# Mutating a minibinder against a PqqD family protein

The target is a PqqD family protein from Paenarthrobacter ilicis, or possibly one domain of it.

Target sequence: MKQFWYKAPAIAEAPGRGETRVALLNLQGGSPLVLLGSGAVIWDLIDGSKTQADLFHELSALFPGVEPQAMEEHLGNFLGELSRHRLAVAKPAPAASRDAT

The site lies mostly on strands and the loops joining them. Target residues A12, A14, A23, L25, L27, P32 and V34 offer a hydrophobic surface, flanked by the positive charges of R17 and R21.

The starting design is a 73-residue minibinder: SPSIDESFFPFFLIRIRIARRAAKYLQALKKLAKEAKKAKGDPEEVEEIIRQAKKVLQKFMDPVDDLLDRLEQ

The two are predicted to dock like this:
């Protein structure tokens, strides 16, 4: 079934300089983390409405010089890191929410 | 943004060693995290703590940005 990426609850975040930096803190544990470059871009794209494939397509449009296989590998690794640090989680779409249109 | 190869540099999750100027903000953030754990079950209190943490993170980023700018020169 499709997995959609969500930001974890209880995260405080603040942008850094240049729109390619963001500080994050999960208030349920951990130290502040700073995402740089494309990591900050990916974080901004995560909103509960996108699968990994959706994120891949958006990133490919933003960074067209990156080989597709390299993009796919790096995106997967980064999402895994966000999950490991409890910053993001992949969940199936709630059927009731999606059908309420 | 300009097109870059796979080195569109490391989409990193970075734990930056904190500049000395940021140490007091780190301490404040740790205190807020403890308060958030105690407030679990009270969503309004947790939301207030998140707002406070955002303000501290904004100040924390000032010295971090200065450090990162020096490293990227």
């Amino acid at each position: 079934m499709k997995q959609f990426w969500y930001k974890a609850p209880a995260i405080a975040e603040a942008p850094g300089r240049g729109e390619t930096r963001v500080a994050l803190l999960n208030l349920q544990g951990g130290s502040p983390l700073v995402l740089l470059g494309s990591g900050a871009v990916i974080w901004d794209l995560i909103d509960g409405s996108k699968t990994q494939a959706d994120l891949f397509h958006e990133l490919s449009a933003l960074f067209p010089g990156v080989e597709p296989q390299a993009m796919e590998e790096h995106l997967g690794n980064f999402l895994g890191e966000l999950s490991r640090h409890r910053l993001a989680v992949a969940k199936p779409a709630p059927a009731a929410s999606r059908d309420a249109t | 943004s300009p097109s870059i190869d796979e080195s569109f540099f490391p989409f990193f999750l970075i734990r930056i060693r904190i500049a000395r100027r940021a140490a007091k903000y780190l301490q404040a953030l740790k205190k807020l995290a403890k308060e958030a754990k105690k407030a679990k079950g009270d969503p309004e209190e947790v939301e207030e703590i998140i707002r406070q943490a955002k303000k501290v993170l904004q100040k924390f980023m000032d010295p971090v940005d200065d450090l990162l700018d020096r490293l990227e020169q």

Its second and third helices cover this surface, while its first helix and a loop make further contacts. Every structure and effect described here is computed by a predictive model, and none is measured.

## 1. L26->E + L57->F

Consider L26->E + L57->F in the binder. Does it raise, lower or preserve predicted binding? It lowers it sharply.

In helix 2, L26 rests against target P32, a contact that glutamate loses. In helix 3, L57 meets target A12 and E13, and phenylalanine also reaches A14, A23, L24, L25 and P32. A charge beside a hydrophobic surface may be costly, or the ring may crowd the strands, but the pair does not separate these effects. The starting design is retained.

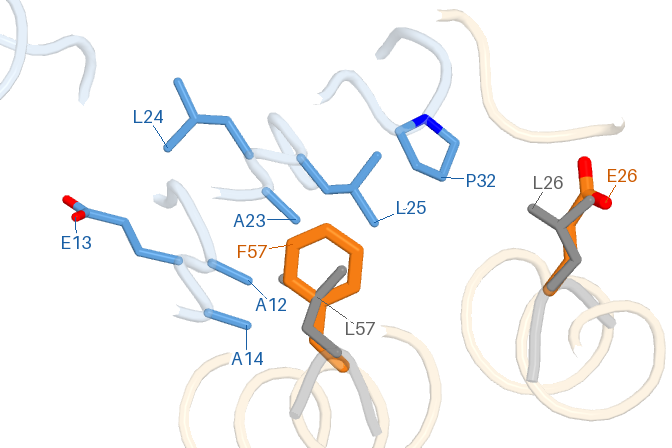
L26->E + L57->F with target A12, E13, A14, A23, L24, L25 and P32, showing old side chains in gray, new ones in orange and target residues in blue. Only one of the repeated predictions is pictured each time, with dashes for its possible hydrogen bonds; the description keeps to bonds found in a majority of the models.

## 2. R15->V

Is the R15->V mutant predicted to hold onto the target as well as before? Yes, about as well.

The binder's loop arginine only grazes target H85, whereas valine settles against target L33. The new hydrophobic contact brings no clear benefit, and the mutation is not kept.

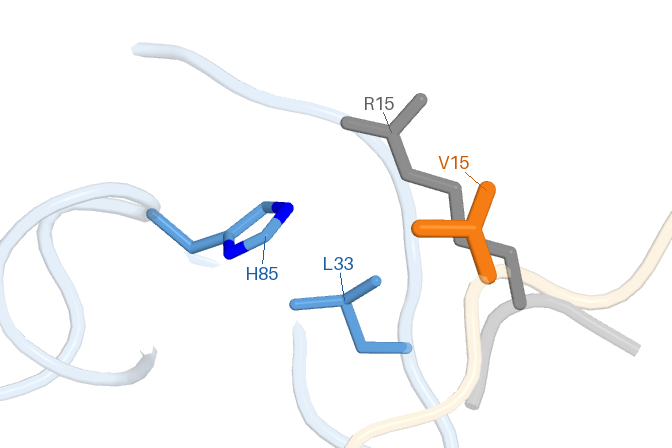
R15->V with target L33 and H85.

## 3. E72->Q

What is the binding consequence of E72->Q? Predicted binding is essentially unaltered.

The salt bridge from E72, in helix 3, to target R21 becomes a hydrogen bond. A neutral partner may suffice because binder D65 and D69 also pair with that arginine. E72 stays.

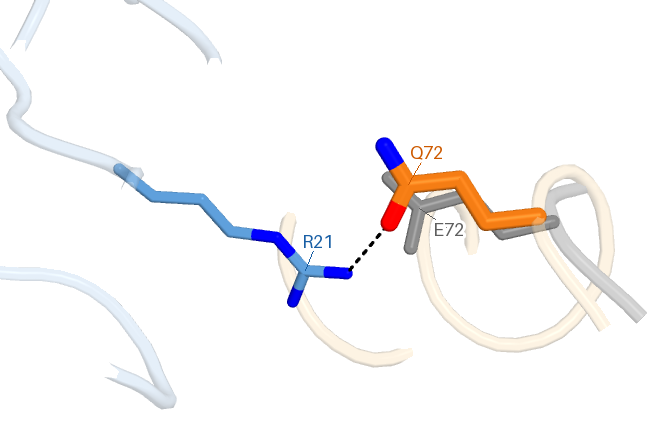
E72->Q with target R21.

## 4. A53->W + K54->Y

Does A53->W + K54->Y raise, lower or preserve predicted binding? It lowers it greatly.

In helix 3, A53 sits against target L27, and K54 skims target A12, E13 and A14. The mutant cannot be placed reliably on the target, so its contacts are unknown. The aromatic rings may be too bulky here, though neither can be blamed alone. Both mutations are dropped.

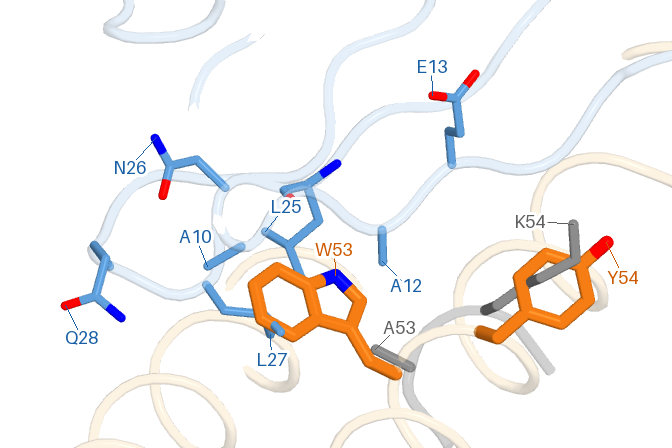
A53->W + K54->Y laid onto the earlier design's pose, with target A10, A12, E13, L25, N26, L27 and Q28.

## 5. I4->V + D62->E

Is I4->V + D62->E expected to hold on as well as the starting design? Yes, about equally well.

I4, in helix 1, brushes target G65 and V66, and D62, in helix 3, brushes target R17. Neither replacement keeps a lasting contact, suggesting that these marginal interactions matter little. Neither is kept.

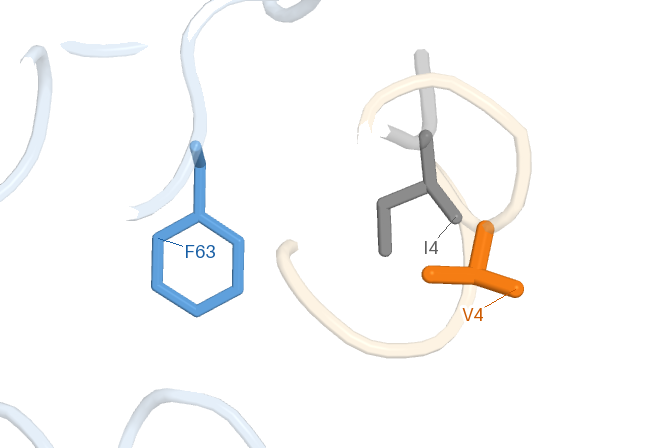
I4->V with target F63.

## 6. F8->H + D69->G

What does F8->H + D69->G do to binding? It reduces predicted binding.

In helix 1, F8 lies against target S38, F63, V66 and M71. Histidine loses these contacts, although binder F9 takes over S38 and M71. In helix 3, glycine removes the salt bridges from D69 to target R17 and R21 and may also loosen the helix. Either mutation could explain the decline, and the starting design stands.

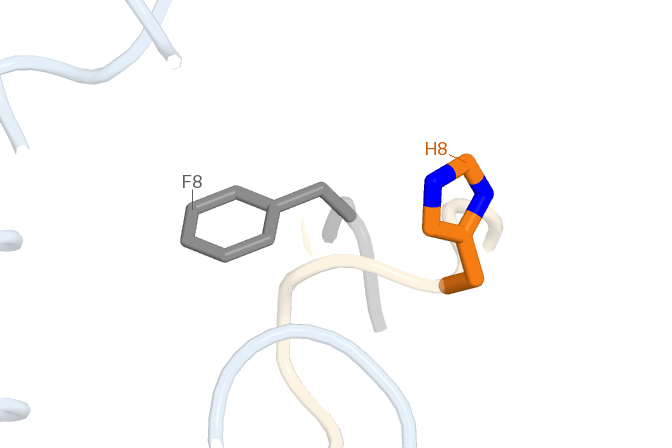
F8->H with the old binder laid onto the new pose and no target residue near enough to draw.

## 7. A33->Q

Consider A33->Q. Does predicted binding rise, fall or stay level? It rises.

A33, in helix 2, scarcely reaches target L27. Glutamine lies along target L25, L27 and G29 and hydrogen-bonds to the backbone of N26 and G30. Its length and amide tip plausibly anchor the helix to this target loop. The pose also shifts: binder L57 gains target A23 and L24, while binder L13 leaves target L33, L35 and E81. This mutant becomes the best design so far.

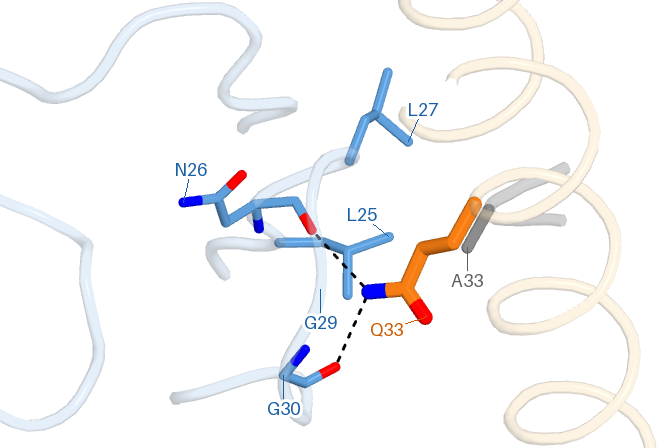
A33->Q with target L25, N26, L27, G29 and G30.

## 8. F60->W

With F60->W added, is the binder predicted to hold on as well as before? Yes, much the same.

In the best design so far, F60 of helix 3 only grazes target V34. The larger tryptophan covers target A23, P32 and V34. However, the pose shifts, separating binder L29 from target P32 and binder I49 from target L27, so gains and losses may cancel. The mutant is set aside.

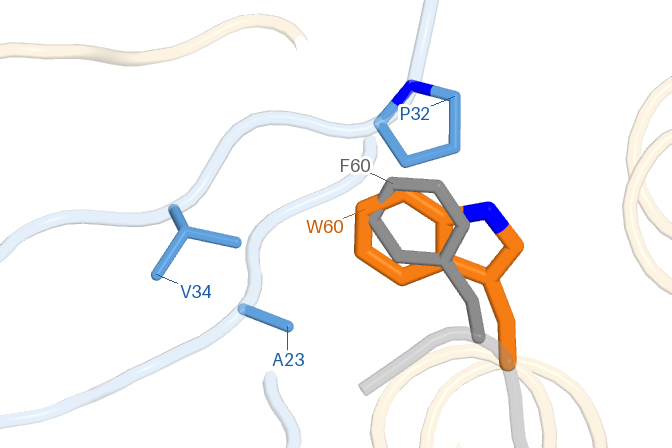
F60->W with target A23, P32 and V34.

## 9. K55->E

How does K55->E affect binding? It leaves predicted binding about the same.

Neither side chain at this helix 3 position engages the target consistently, which probably explains why reversing the charge is tolerated, even though binder Q58 loses its hydrogen bond to the backbone of target P15. K55 stays.

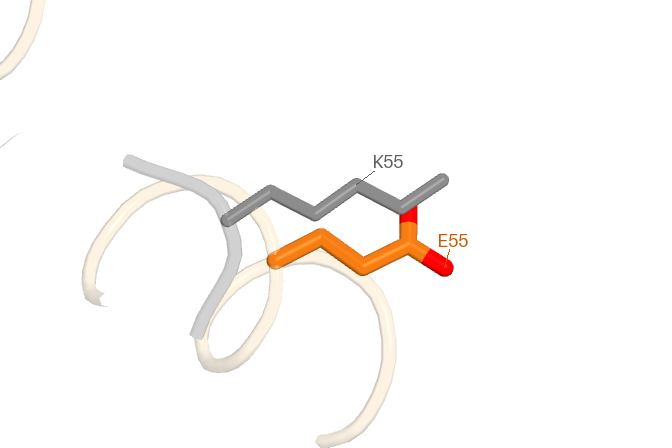
K55->E, with no target residue near enough to draw.

## 10. R15->S + L57->I

Does R15->S + L57->I raise, lower or preserve modelled binding? It lowers it.

Binder position 15 has no stable contact before or after. L57 nestles among target A12, E13, A23, L24 and L25, whereas isoleucine reaches only A12, A14 and A23. Binder Q58 also loses its bond to target P15. Isoleucine branches closer to the backbone and may fit less well, though the serine could contribute too. Both are dropped.

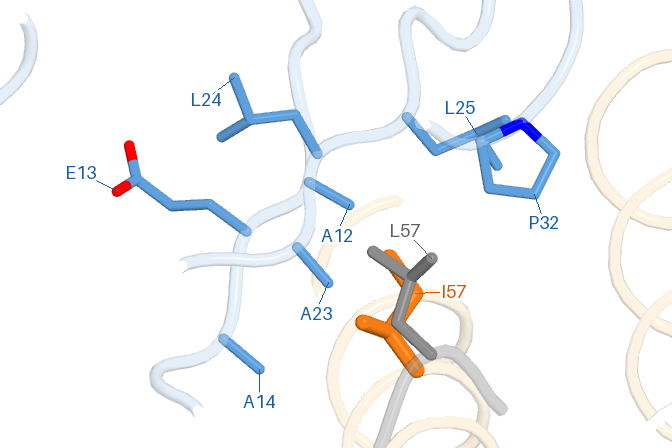
L57->I with target A12, E13, A14, A23, L24, L25 and P32.

## 11. L13->M

Is the L13->M mutant expected to grip the target as well as before? Yes, about as well.

Binder L13 now has no lasting contact. In a shifted pose, methionine reaches target L33, L35, E81, L82 and H85, and the neighbouring binder backbone hydrogen-bonds to that of target V34 and L36. Binder Q58 lets go of target P15. The contacts do not explain why so much added interface changes so little. L13 stays.

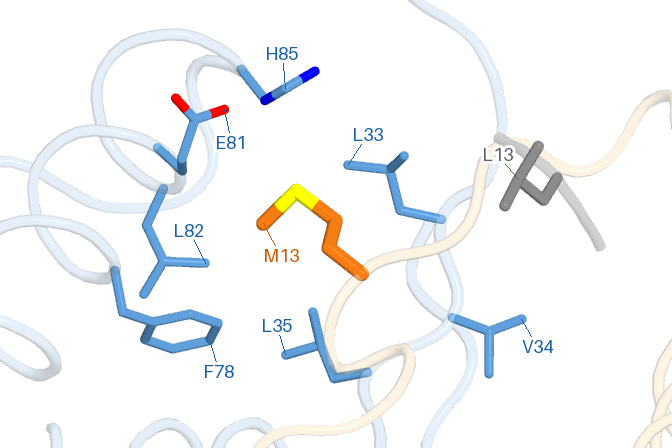
L13->M with the old binder laid onto the new pose, beside target L33, V34, L35, F78, E81, L82 and H85.

## 12. R17->V + F60->W

What is the consequence of R17->V + F60->W in the binder? Predicted binding is enhanced.

Tryptophan again turns a glancing contact with target V34 into packing against A23, P32 and V34. Binder L57 gains target A14, and binder M61 gains target G16 and R21. Binder position 17, in the loop, makes no lasting contact as either residue.

Since F60->W alone makes little difference to the same design, the valine appears to matter, by itself or together with tryptophan. The contacts do not show how. Both mutations join Q33 in the best design so far.

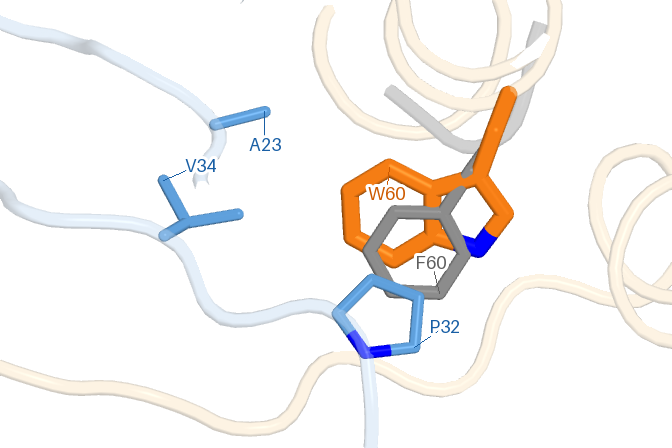
F60->W with target A23, P32 and V34.

## 13. A36->F

Consider A36->F. Does it raise, lower or preserve predicted binding? It roughly preserves it.

A36, in helix 2, touches target L27. Phenylalanine adds target A10 and Q28, but binder K37 loses its own contact with Q28, so the ring may largely trade one interaction for another. It is not kept.

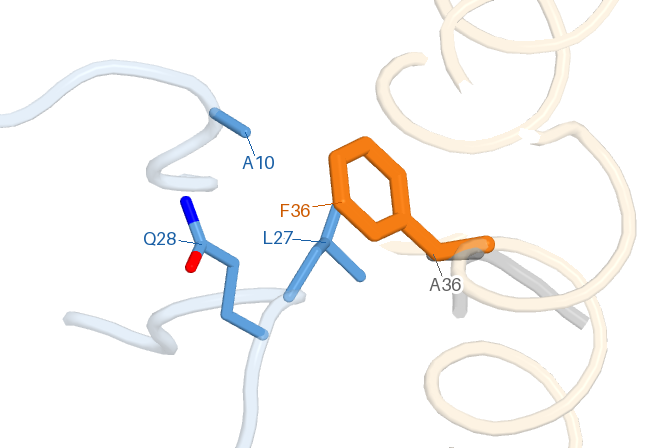
A36->F with target A10, L27 and Q28.

## 14. L13->M + A36->F

Is L13->M + A36->F predicted to hold on as well as the best design so far? Yes, with little difference.

Binder F36 repeats its exchange around target Q28. Binder L13 skims target V34 and L35, and methionine merely skims V34 and L36. Mutations that are tolerated separately bring no evident gain together, and neither is carried forward.

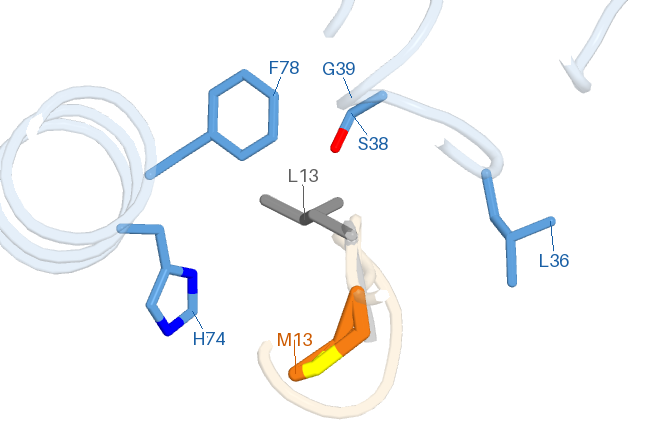
L13->M with target L36, S38, G39, H74 and F78.

## 15. L68->F

What does L68->F mean for binding? Predicted binding is reduced.

L68, in helix 3, leans on target R21. Phenylalanine keeps that contact and adds target V34 and L36, so lost contacts cannot explain the result. The rigid ring may fit awkwardly beside the salt bridges around that arginine. L68 stays.

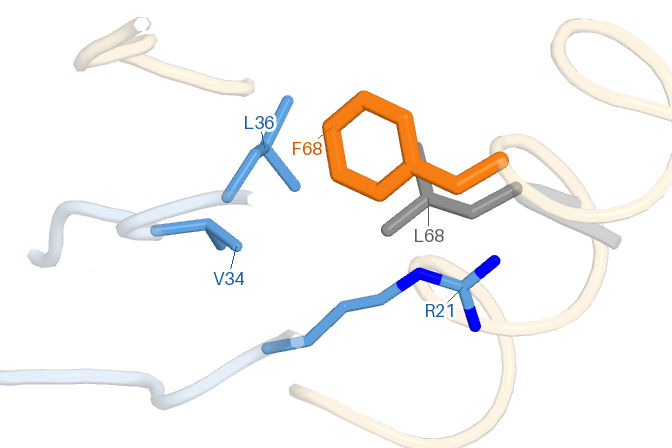
L68->F with target R21, V34 and L36.

## 16. F8->E + R15->M

Does F8->E + R15->M raise, lower or preserve computed binding? It lowers it.

Binder F8 has no persistent contact in the best design so far, and glutamate makes none either. Binder R15 brushes target P32, L33 and V34, while methionine rests on L36. These contacts offer no clear explanation. A charge replacing a hydrophobic residue might disturb helix 1, but neither mutation is tested alone. Both are dropped.

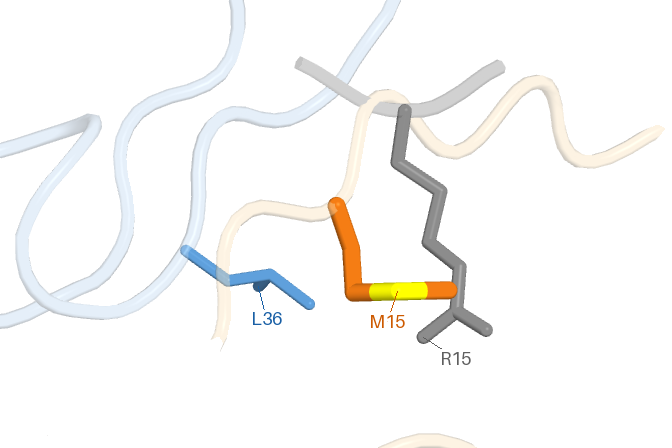
R15->M with the old binder laid onto the new pose, beside target L36.

## What does this target want from a binder?

The best design overall carries R17->V + A33->Q + F60->W. It is predicted to bind far better than the starting design, and its interface is modelled with confidence.

Final sequence: SPSIDESFFPFFLIRIVIARRAAKYLQALKKLQKEAKKAKGDPEEVEEIIRQAKKVLQKWMDPVDDLLDRLEQ

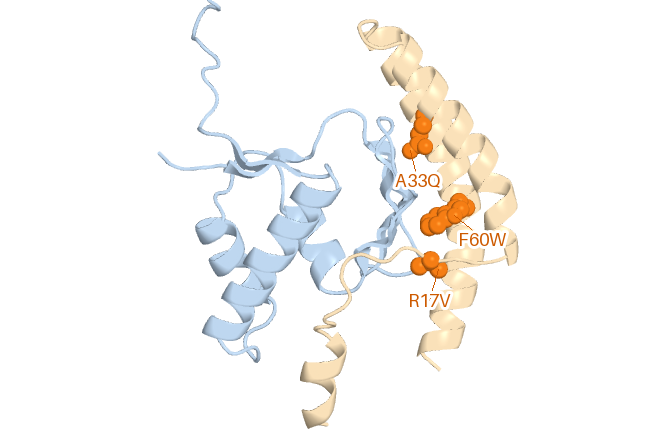
The final complex, with the target in pale blue, the binder in pale orange and side chains that differ from the start as orange spheres.

The predictions favor an interface carried by binder helices 2 and 3. On helix 2, the clearest preference is glutamine at position 33, which reaches the backbone of target N26 and G30. Around it, the hydrophobic binder residues L26, L29 and A36 cover target P32, L25 and L27.

On helix 3, they favor leucine at 57, tryptophan at 60 and methionine at 61 over the strands around target A23, with tryptophan part of a gain only alongside valine at binder position 17. Further along, acidic side chains at 65, 66 and 69 complement target R17 and R21, while position 72 also accepts glutamine.

The predictions argue against phenylalanine at binder position 68. With less certainty, because the mutations come in pairs, they also discourage aromatic bulk at 53 and 54, replacing L57 or F8, adding charge at 26 and removing the acid at 69. Extra contact alone is a poor guide to predicted binding on this target.